# Binder changes against a YolD-like family protein, mutant by mutant

The target is a YolD-like family protein from bacteria, and the binder is a 94-residue minibinder.

Target sequence: MSDAIKGVRAKIRWKPTSAMHHLQKRKSRGHLPPDATLEDYEKIILKVLSDKSAQVYRYWYNRVPYVTVIAVVQNKQWLVMFNYDGIMESCFVLERPQQYLAKPGFEWIGFLREVDNEL

Starting binder sequence: SEELSPEERALRIEMFRQLAEFFLSTIKRKIKKGDGSASEVARRFFSYAEAFARSSDDPQEAREIAAATKEFQLRVAAALASSSSSSSSSSDDQ

Predicted starting complex, target first:
Amino acid sequence: MSDAIKGVRAKIRWKPTSAMHHLQKRKSRGHLPPDATLEDYEKIILKVLSDKSAQVYRYWYNRVPYVTVIAVVQNKQWLVMFNYDGIMESCFVLERPQQYLAKPGFEWIGFLREVDNEL
Amino acid sequence: SEELSPEERALRIEMFRQLAEFFLSTIKRKIKKGDGSASEVARRFFSYAEAFARSSDDPQEAREIAAATKEFQLRVAAALASSSSSSSSSSDDQ
Repeated sequence: MSDAIKGVRAKIRWKPTSAMHHLQKRKSRGHLPPDATLEDYEKIILKVLSDKSAQVYRYWYNRVPYVTVIAVVQNKQWLVMFNYDGIMESCFVLERPQQYLAKPGFEWIGFLREVDNEL
Repeated sequence: SEELSPEERALRIEMFRQLAEFFLSTIKRKIKKGDGSASEVARRFFSYAEAFARSSDDPQEAREIAAATKEFQLRVAAALASSSSSSSSSSDDQ
């Protein structure tokens, strides 16, 4: 887990065409302004992954584990999700955090500071 | 500035309350299944709550964290007391 987080911080990597799809979705949802760039979007990802008090979960979907990190950025709760190879899955605003985290498959790991200090 | 706005600080406190609800939900599920690890999950939350409160630089935030932690403690104690009553009736090793 720690290696995947460090990997995304060093270089944000997306599946083919995924970055622009997610950016457009954030703009259409009003999570980002209409003129937001991919750079603006990726700055939010890095801010989430740099918040020592960010909440870290493991999310299991179809028996595949994902790293999930949640933090407050710009007056919103942002969620960042990526696989254990450090490839982005999604990043979006949690509008209903309790409902979202109530889904099966979420496992609490710790605060980001603690996960970073592993090993 | 690195200072949190009042709205951002309120959201951080709300995130901590969400974490408490996540842990409580996990504990209640373990109790319902007869899983003996519910108390260990509660101890883990108290450890994280203490660490989070200690890292806070705002007395108001620290008080809100303490209040949420106390509420969690009371709700866990109630859930364990109810379960202990039910689980005790099935224990033959007493």

All structures and binding effects here were computed, not measured.

## 1. Q18D and F22H

This mutant changed two helix 1 residues of the starting design, and the result was a large predicted loss. Binder Q18 had hydrogen-bonded to target Q77 and packed against P97 and Q98. Binder F22 had sat among target Y57, F106, E107 and W108. With both changes in place, the model no longer placed the binder reliably, so there are no new contacts to read. The negative charge of D18 may suit this spot less well than neutral glutamine, but the pair does not show which change did the harm. The starting design stayed the best design so far.

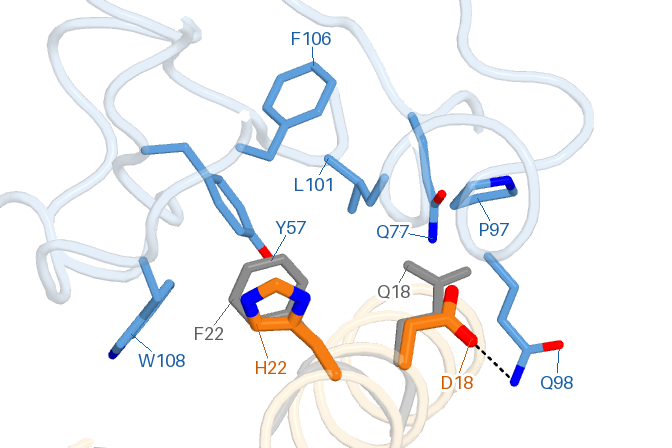
Close-up of Q18D and F22H, with the old side chains in gray, the new ones in orange and target residues including Y57, Q77, P97 and W108 in blue. These views use one predicted model apiece and draw its polar contacts as dashes; the description keeps to bonds found in a majority of the models.

## 2. M15S and F22H

Here F22H returned with a different helix 1 partner, M15S, again on the starting design. Predicted binding was much reduced. Binder M15 had packed against target Q55, I70, A71, V72 and Q77, while its backbone hydrogen-bonded to Q55. F22 had the aromatic surroundings described above. The modelled complex again lost any dependable arrangement. Serine is far smaller than methionine and histidine is more polar than phenylalanine, but without a trustworthy interface neither can be blamed. Neither change was kept.

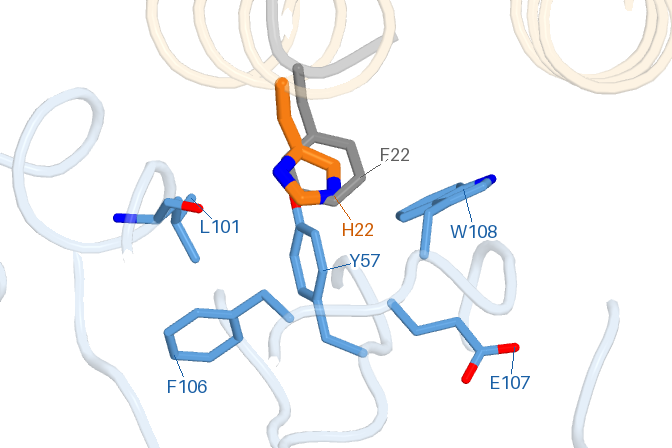
Close-up of F22H, with target residues Y57, L101, F106, E107 and W108.

## 3. S39P and F52Y

Both changes fell in helix 2 of the starting design, and predicted binding was essentially unchanged. Binder S39 had no lasting contact with the target, and neither did P39. Binder F52 had packed against target S53 and F111, and Y52 did the same. A likely reason is that tyrosine keeps the aromatic ring that meets F111. Elsewhere, binder R12 gained a salt bridge with target D51, while F22 lost its contact with E107. With no clear advantage, the mutant was not carried forward.

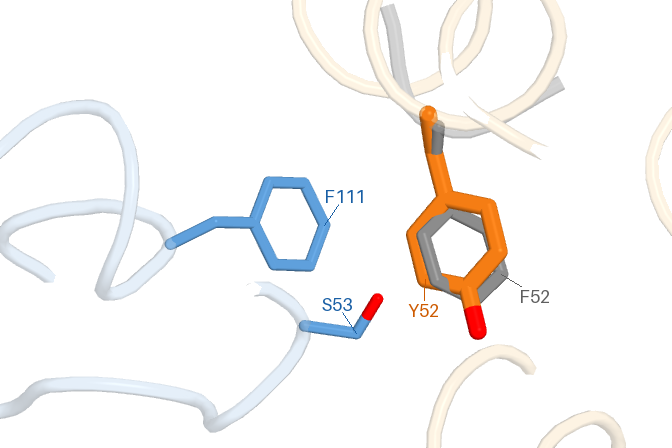
Close-up of F52Y, with target residues S53 and F111.

## 4. Q18D and F52Y

This mutant joined the helix 1 change Q18D to the helix 2 change F52Y, and it brought a large predicted loss. The binder Q18 contacts at stake were the hydrogen bond to target Q77 and the packing on P97 and Q98. F52 again started out against S53 and F111. No reliable new interface came out of the model. Since F52Y had been tolerated beside S39P, suspicion falls on Q18D, whose added charge may be unwelcome here. That is an inference across mutants, not a clean test. The starting design remained the best.

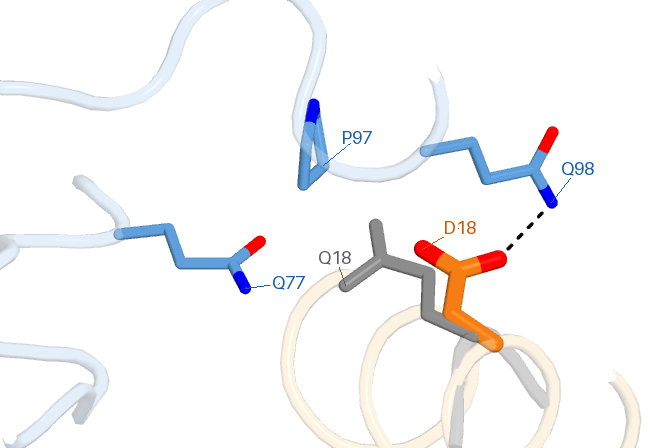
Close-up of Q18D, with target residues Q77, P97 and Q98.

## 5. L19A and A51G

Shortening L19 in helix 1 and A51 in helix 2 went with much weaker predicted binding. Binder L19 had packed against target W108 and F111, two large aromatic residues, whereas A51 had only grazed E114. The model could not settle on a binding arrangement for the mutant. Alanine offers much less hydrophobic surface than leucine, which may explain part of the loss. The effect of A51G cannot be separated from it, and both changes were dropped.

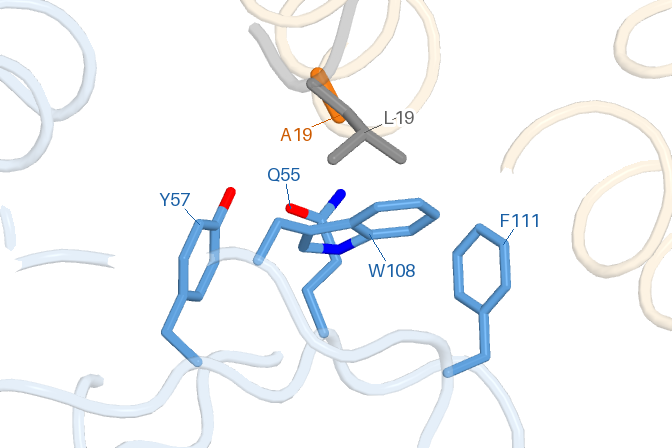
Close-up of L19A, with target residues Q55, Y57, W108 and F111.

## 6. E8Y and F22Y

Two helix 1 positions became tyrosine, and predicted binding was reduced, though less drastically than in the previous mutant. Binder E8 had packed on target V72 and N75 and hydrogen-bonded to the backbones of Q74 and N75. Y8 instead hydrogen-bonded to D51 and kept only the V72 packing. Y22 still met Y57 and W108 and formed hydrogen bonds to the backbones of F106 and W108. Binder E2 also picked up a hydrogen bond to the backbone of Q74. Tyrosine's extra bulk at position 22 may fit poorly, but the new bonds make the loss hard to explain from contacts alone. The starting design stood.

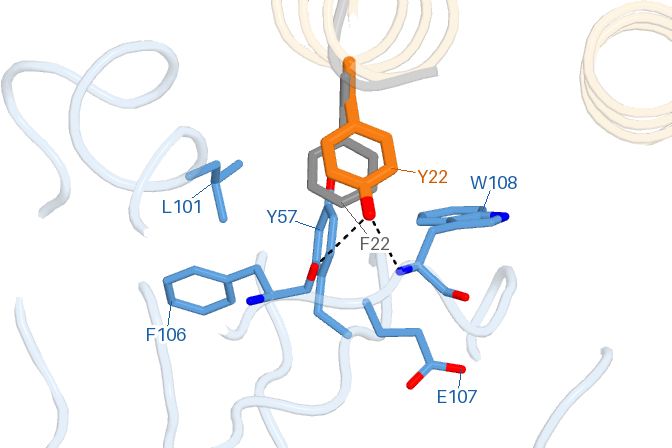
Close-up of F22Y, with target residues Y57, L101, F106, E107 and W108.

## 7. F23Q and A79I

This mutant, with one change in helix 1 and one in helix 3, gave a predicted gain and became the best design so far. Binder F23 had packed against target W108, and Q23 still did. Glutamine's carbon chain can rest against an aromatic ring while its polar end tolerates water, which may be why the swap was accepted. Position 79 had no lasting target contact before or after, so the contacts say nothing about what I79 contributed. Nearby, binder L19 now also packed on Q55, and R44 gained a hydrogen bond to the backbone of I109. Both changes were carried forward.

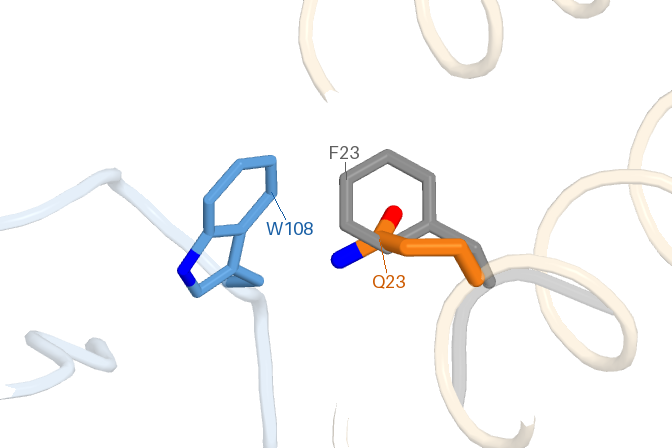
Close-up of F23Q, with target residue W108.

## 8. L11S and E21D

On the new background, these two helix 1 changes led to a large predicted loss. Binder L11 had packed against target V72, N75 and the carbon chain of K76. S11 kept V72 and hydrogen-bonded to N75, but no longer packed on K76. D21 gained a hydrogen bond to Q98, where E21 had made only slight contact. The neighbors suffered too: S5 lost its hydrogen bond to N75, and E8 lost its V72 packing and its bond to the Q74 backbone. Small, polar serine probably cannot replace leucine's hydrophobic bulk. The changes were discarded.

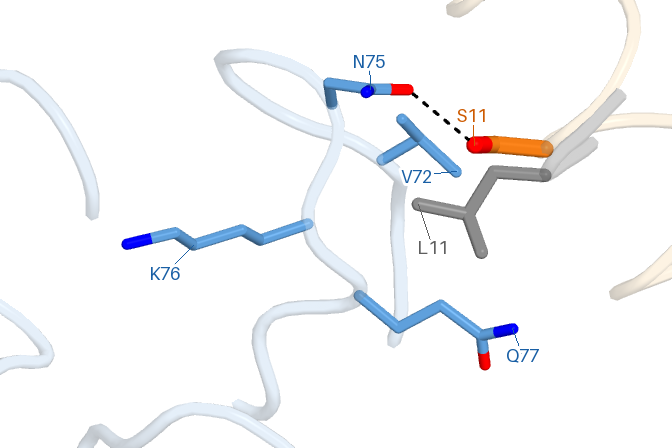
Close-up of L11S, with target residues V72, N75, K76 and Q77.

## 9. L11F and F45W

Position 11 was next made larger, together with F45W in helix 2, and predicted binding was again much reduced. Binder L11 started from the same packing on target V72, N75 and K76, and F45 had merely brushed W108. Neither new side chain could be placed with confidence. Phenylalanine is bulkier and more rigid than leucine, so it may not fit the same space, but F45W could share the blame. The design from mutant 7 stayed the best.

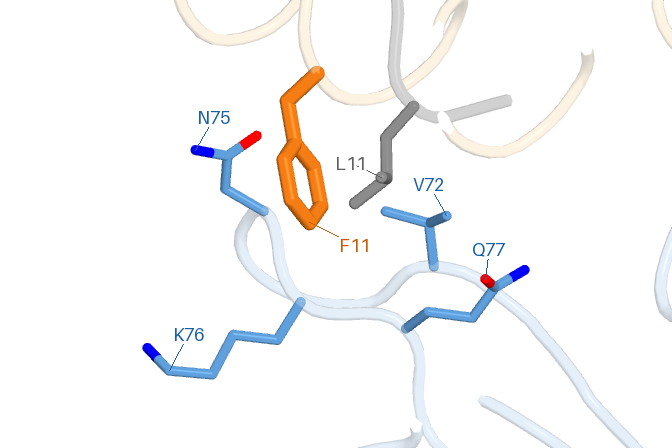
Close-up of L11F, with target residues V72, N75, K76 and Q77.

## 10. F16N and A51F

This mutant put a polar residue in helix 1 and an aromatic one in helix 2. Predicted binding was unchanged to any useful degree. Binder F16 had touched target Q55 only lightly, and N16 did likewise. A51 had packed on F111, whereas F51 packed on R113. Little was staked on position 16 in this background, which may be why losing the aromatic ring cost so little. Neither change was kept.

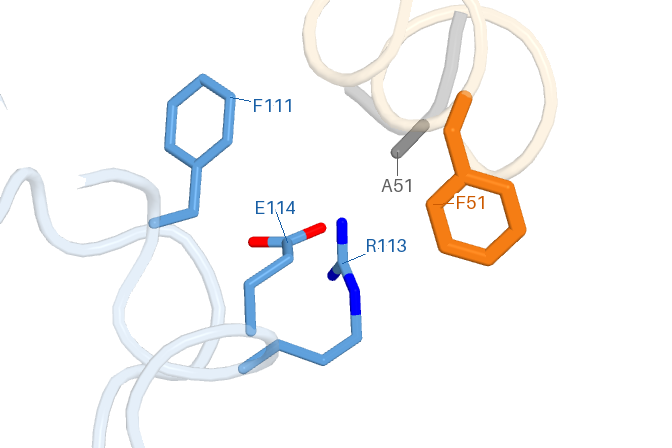
Close-up of A51F, with target residues F111, R113 and E114.

## 11. F22H and F52Y

These two changes, each seen before with other partners, now came together on the design from mutant 7. The outcome was a large predicted gain. Binder F22 had packed on target Y57, L101, F106, E107 and W108. H22 kept Y57, L101 and F106 and added a hydrogen bond to the L101 backbone. Histidine is both aromatic and polar, which may suit this mixed setting. Y52 packed on S53 and F111, where F52 had been meeting only S53. Binder F16 and L19 also gained packing on F111, and F45 on W108. The pair was carried forward as the best design so far, with the credit undivided.

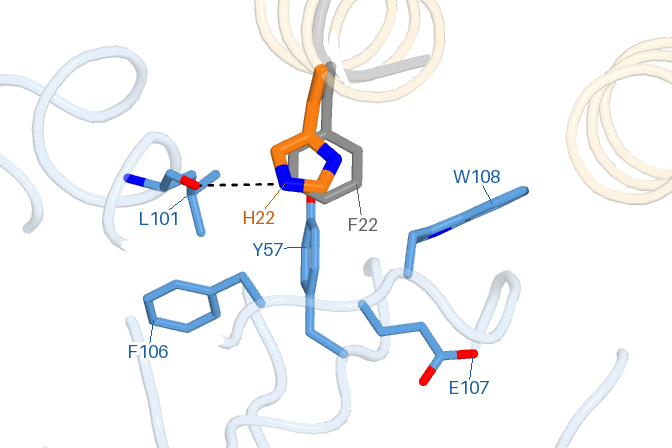
Close-up of F22H, with target residues Y57, L101, F106, E107 and W108.

## 12. F16S and Q18V

Two more helix 1 changes followed, and they cost a great deal of predicted binding. Binder F16 now packed on target F111, and S16 gave that up for a light touch on Q55. V18 kept the packing of Q18 on P97 and Q98. Around them, L11 gained a backbone hydrogen bond to Q77 but lost its packing there, M15 exchanged A71 for P97, and H22 gained a bond to the F106 backbone. Serine's lack of an aromatic surface for F111 is a reasonable suspect, though Q18V was present too. The previous best stood.

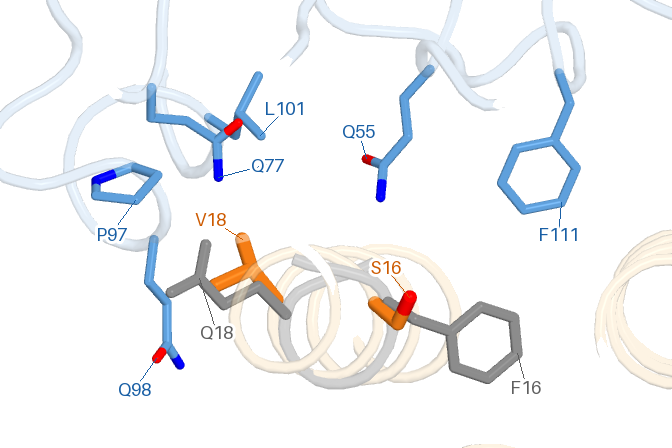
Close-up of F16S and Q18V, with target residues Q55, Q77, P97, Q98, L101 and F111.

## 13. H22Q and Y48W

With H22 now in the best design so far, this mutant replaced it with glutamine and also changed Y48 in helix 2. It showed a large predicted loss. Q22 made a hydrogen bond to target Y57, but the packing on Y57, L101 and F106 was gone, as was the bond to the L101 backbone. W48 kept W108, G110 and F111 and lost E114. Binder R12 gained a salt bridge with D51, evidently without rescuing the design. Glutamine has no aromatic ring to fill the space of histidine, a likely part of the problem. Both changes were rejected.

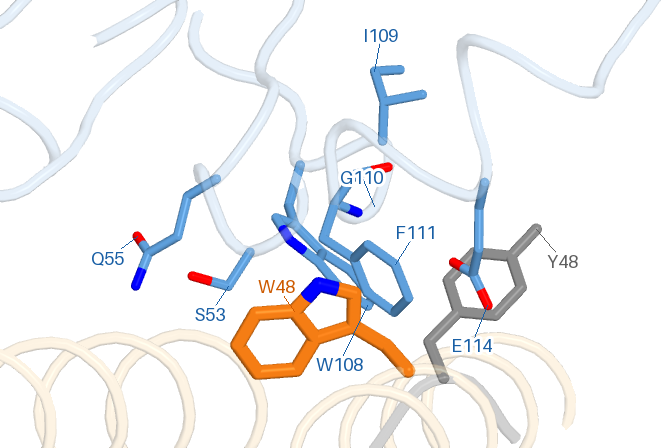
Close-up of Y48W, with target residues S53, Q55, W108, I109, G110, F111 and E114.

## 14. L11W and L19T

Two helix 1 leucines were replaced at once, and predicted binding fell sharply. Binder L11 had packed on target V72, N75, K76 and Q77. W11 kept only V72 and N75, adding a hydrogen bond to N75. T19 held on to Q55 and W108 but lost F111. E8 also lost its V72 packing and its bonds to the Q74 and N75 backbones, while Y48 gained a hydrogen bond to E118. Threonine is smaller and more polar than leucine, which may weaken the contact with the aromatic residues. The best design did not change.

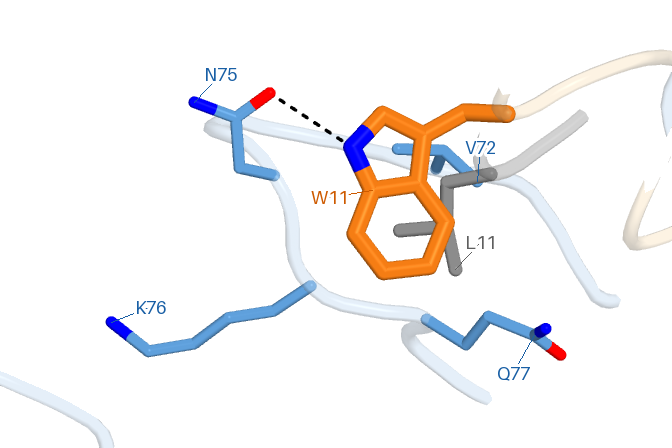
Close-up of L11W, with target residues V72, N75, K76 and Q77.

## 15. R12W and S55G

This mutant altered R12 in helix 1 and S55 in helix 2, with a large predicted loss. Binder R12 had hydrogen-bonded to target S53 and packed on V72. W12 actually touched more: D51, S53, A54, A71 and V72. G55, however, lost the hydrogen bond that S55 made to R113. Elsewhere, L11 lost Q77, and F16 and L19 both lost F111, despite a new H22 bond to the F106 backbone and R44 packing on W108. Tryptophan lacks arginine's positive charge, which may matter beside acidic D51. Neither change survived.

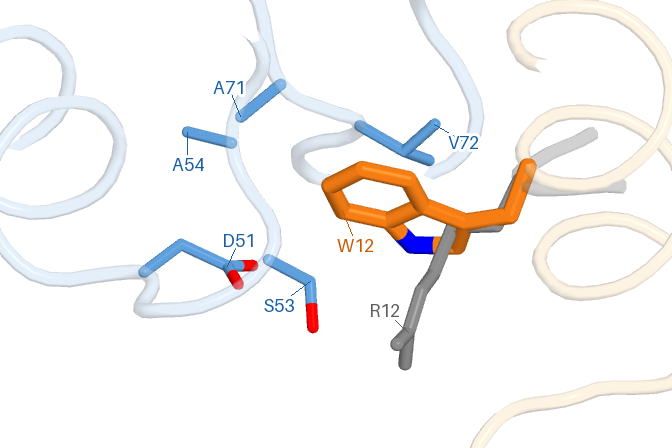
Close-up of R12W, with target residues D51, S53, A54, A71 and V72.

## 16. E8D and L11W

Here L11W was paired with E8D, one turn of helix 1 earlier, and the predicted loss was again large. Binder E8 had packed on target V72 and N75 and bonded to the Q74 and N75 backbones. L11 had its usual place on V72, N75, K76 and Q77. The model offered no trustworthy position for either replacement. Aspartate keeps the charge but is shorter, so it may reach less well. Tryptophan's bulk is an equally open explanation, and the mutant was set aside.

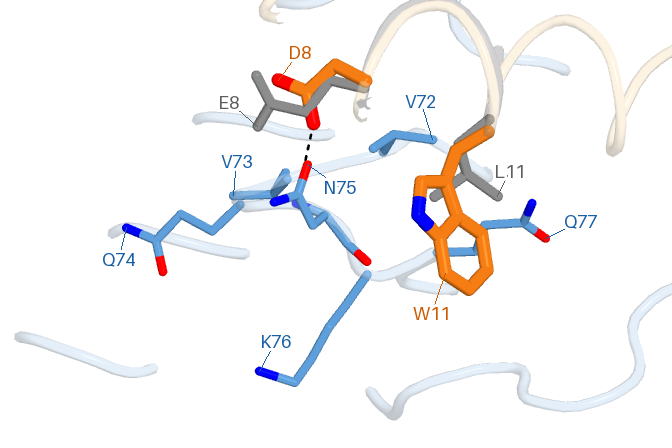
Close-up of E8D and L11W, with target residues V72, V73, Q74, N75, K76 and Q77.

## 17. E8L and H22Y

In this mutant, helix 1 lost the charge at position 8 and gained a tyrosine at position 22. Predicted binding was much reduced. At stake were E8's contacts with target V72, Q74 and N75, and H22's packing on Y57, L101 and F106 with its bond to the L101 backbone. No dependable complex emerged. Leucine cannot form the side-chain hydrogen bonds that glutamate made, which may have contributed, but the two changes cannot be told apart. The design from mutant 11 remained the best.

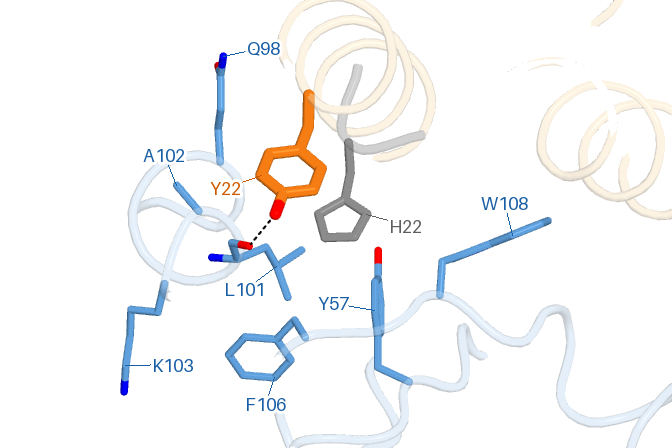
Close-up of H22Y, with target residues Y57, Q98, L101, A102, K103, F106 and W108.

## 18. F45P and Y52E

Both changes lay in helix 2, and together they produced a large predicted loss. P45 still packed on target W108, as F45 had. E52 kept S53 and F111, added a hydrogen bond to S53 and formed a salt bridge with R113, but it also came close to E114, which carries the same negative charge. That repulsion may offset the new salt bridge. H22 gained a bond to the F106 backbone as well, so the contact list looks better than the outcome, and F45P may have done harm it does not show. Nothing was carried forward.

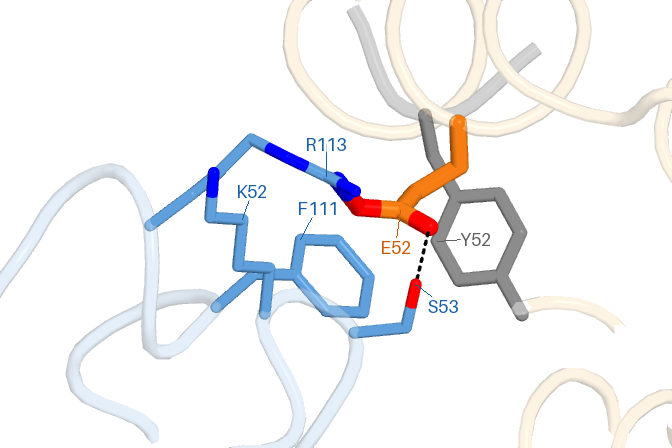
Close-up of Y52E, with target residues K52, S53, F111 and R113.

## 19. M15S and Y48L

The last mutant combined M15S in helix 1 with Y48L in helix 2 and gave a predicted gain. Binder M15 had packed on target I70, A71 and Q77. S15 gave up that packing and hydrogen-bonded to Q55 and Q77, keeping the backbone bond to Q55. Small, polar serine may simply match these two polar glutamines. L48 still packed on W108, F111 and E114, losing only G110. R12 gained a salt bridge with D51, Q18 a hydrogen bond to Q77, and L19 packing on Y57, while E8 and L11 each lost some contact. The pair was carried forward.

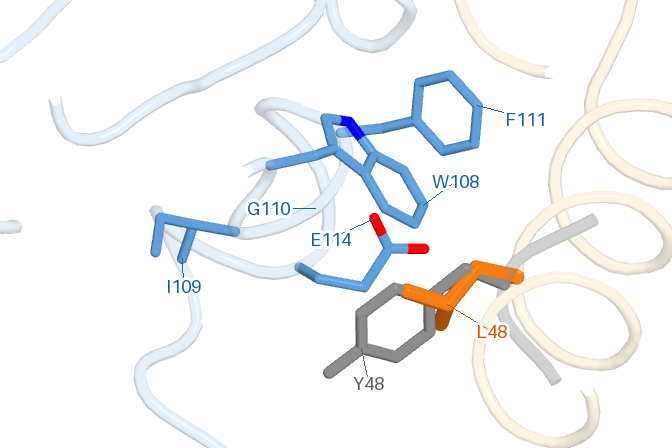
Close-up of Y48L, with target residues W108, I109, G110, F111 and E114.

This became the overall best design, with a large predicted gain over the start. It carries M15S, F22H, F23Q, Y48L, F52Y and A79I.

Final binder sequence: SEELSPEERALRIESFRQLAEHQLSTIKRKIKKGDGSASEVARRFFSLAEAYARSSDDPQEAREIAAATKEFQLRVAAILASSSSSSSSSSDDQ

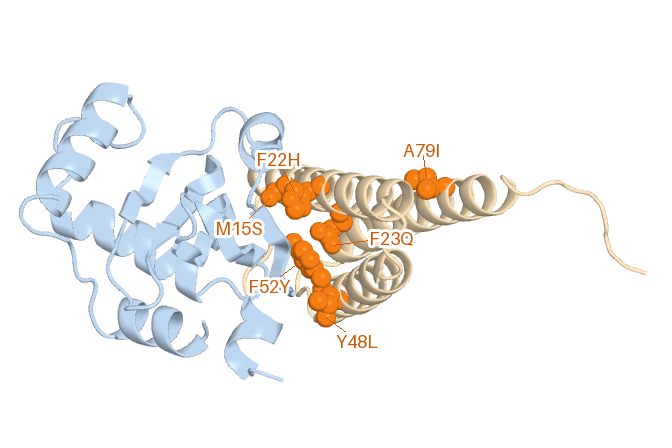
The whole final complex, with the target in pale blue, the binder in pale orange and the side chains that differ from the start as orange spheres.

## What this target wants from a binder

The predictions favor a helix 1 that mixes hydrophobic and polar side chains. Leucine is the best-supported choice at positions 11 and 19, facing target V72, N75 and K76 in one case and Q55, Y57, W108 and F111 in the other. Every replacement tried at either position came with a large loss, though always beside a second change. Position 22 favors histidine, aromatic and polar at once; tyrosine and glutamine appeared only in losing pairs, and histidine itself did well only in the later background. Serine at 15 shows the same dependence on background.

Glutamine is the safest choice at 18, near Q77, P97 and Q98, and aspartate there looks risky. Keeping E8 and R12 is sensible, since none of their replacements helped, but no mutant tested either alone. Phenylalanine at 16 seems to matter once it reaches F111.

In helix 2, position 48 accepts leucine against W108 and F111, and position 52 suits an aromatic residue beside S53 and F111. Acidic residues near E114 and proline at 45 are best avoided, with the caution that those two were tried only together. More contacts did not always mean better predicted binding, so a contact list is a guide rather than a verdict.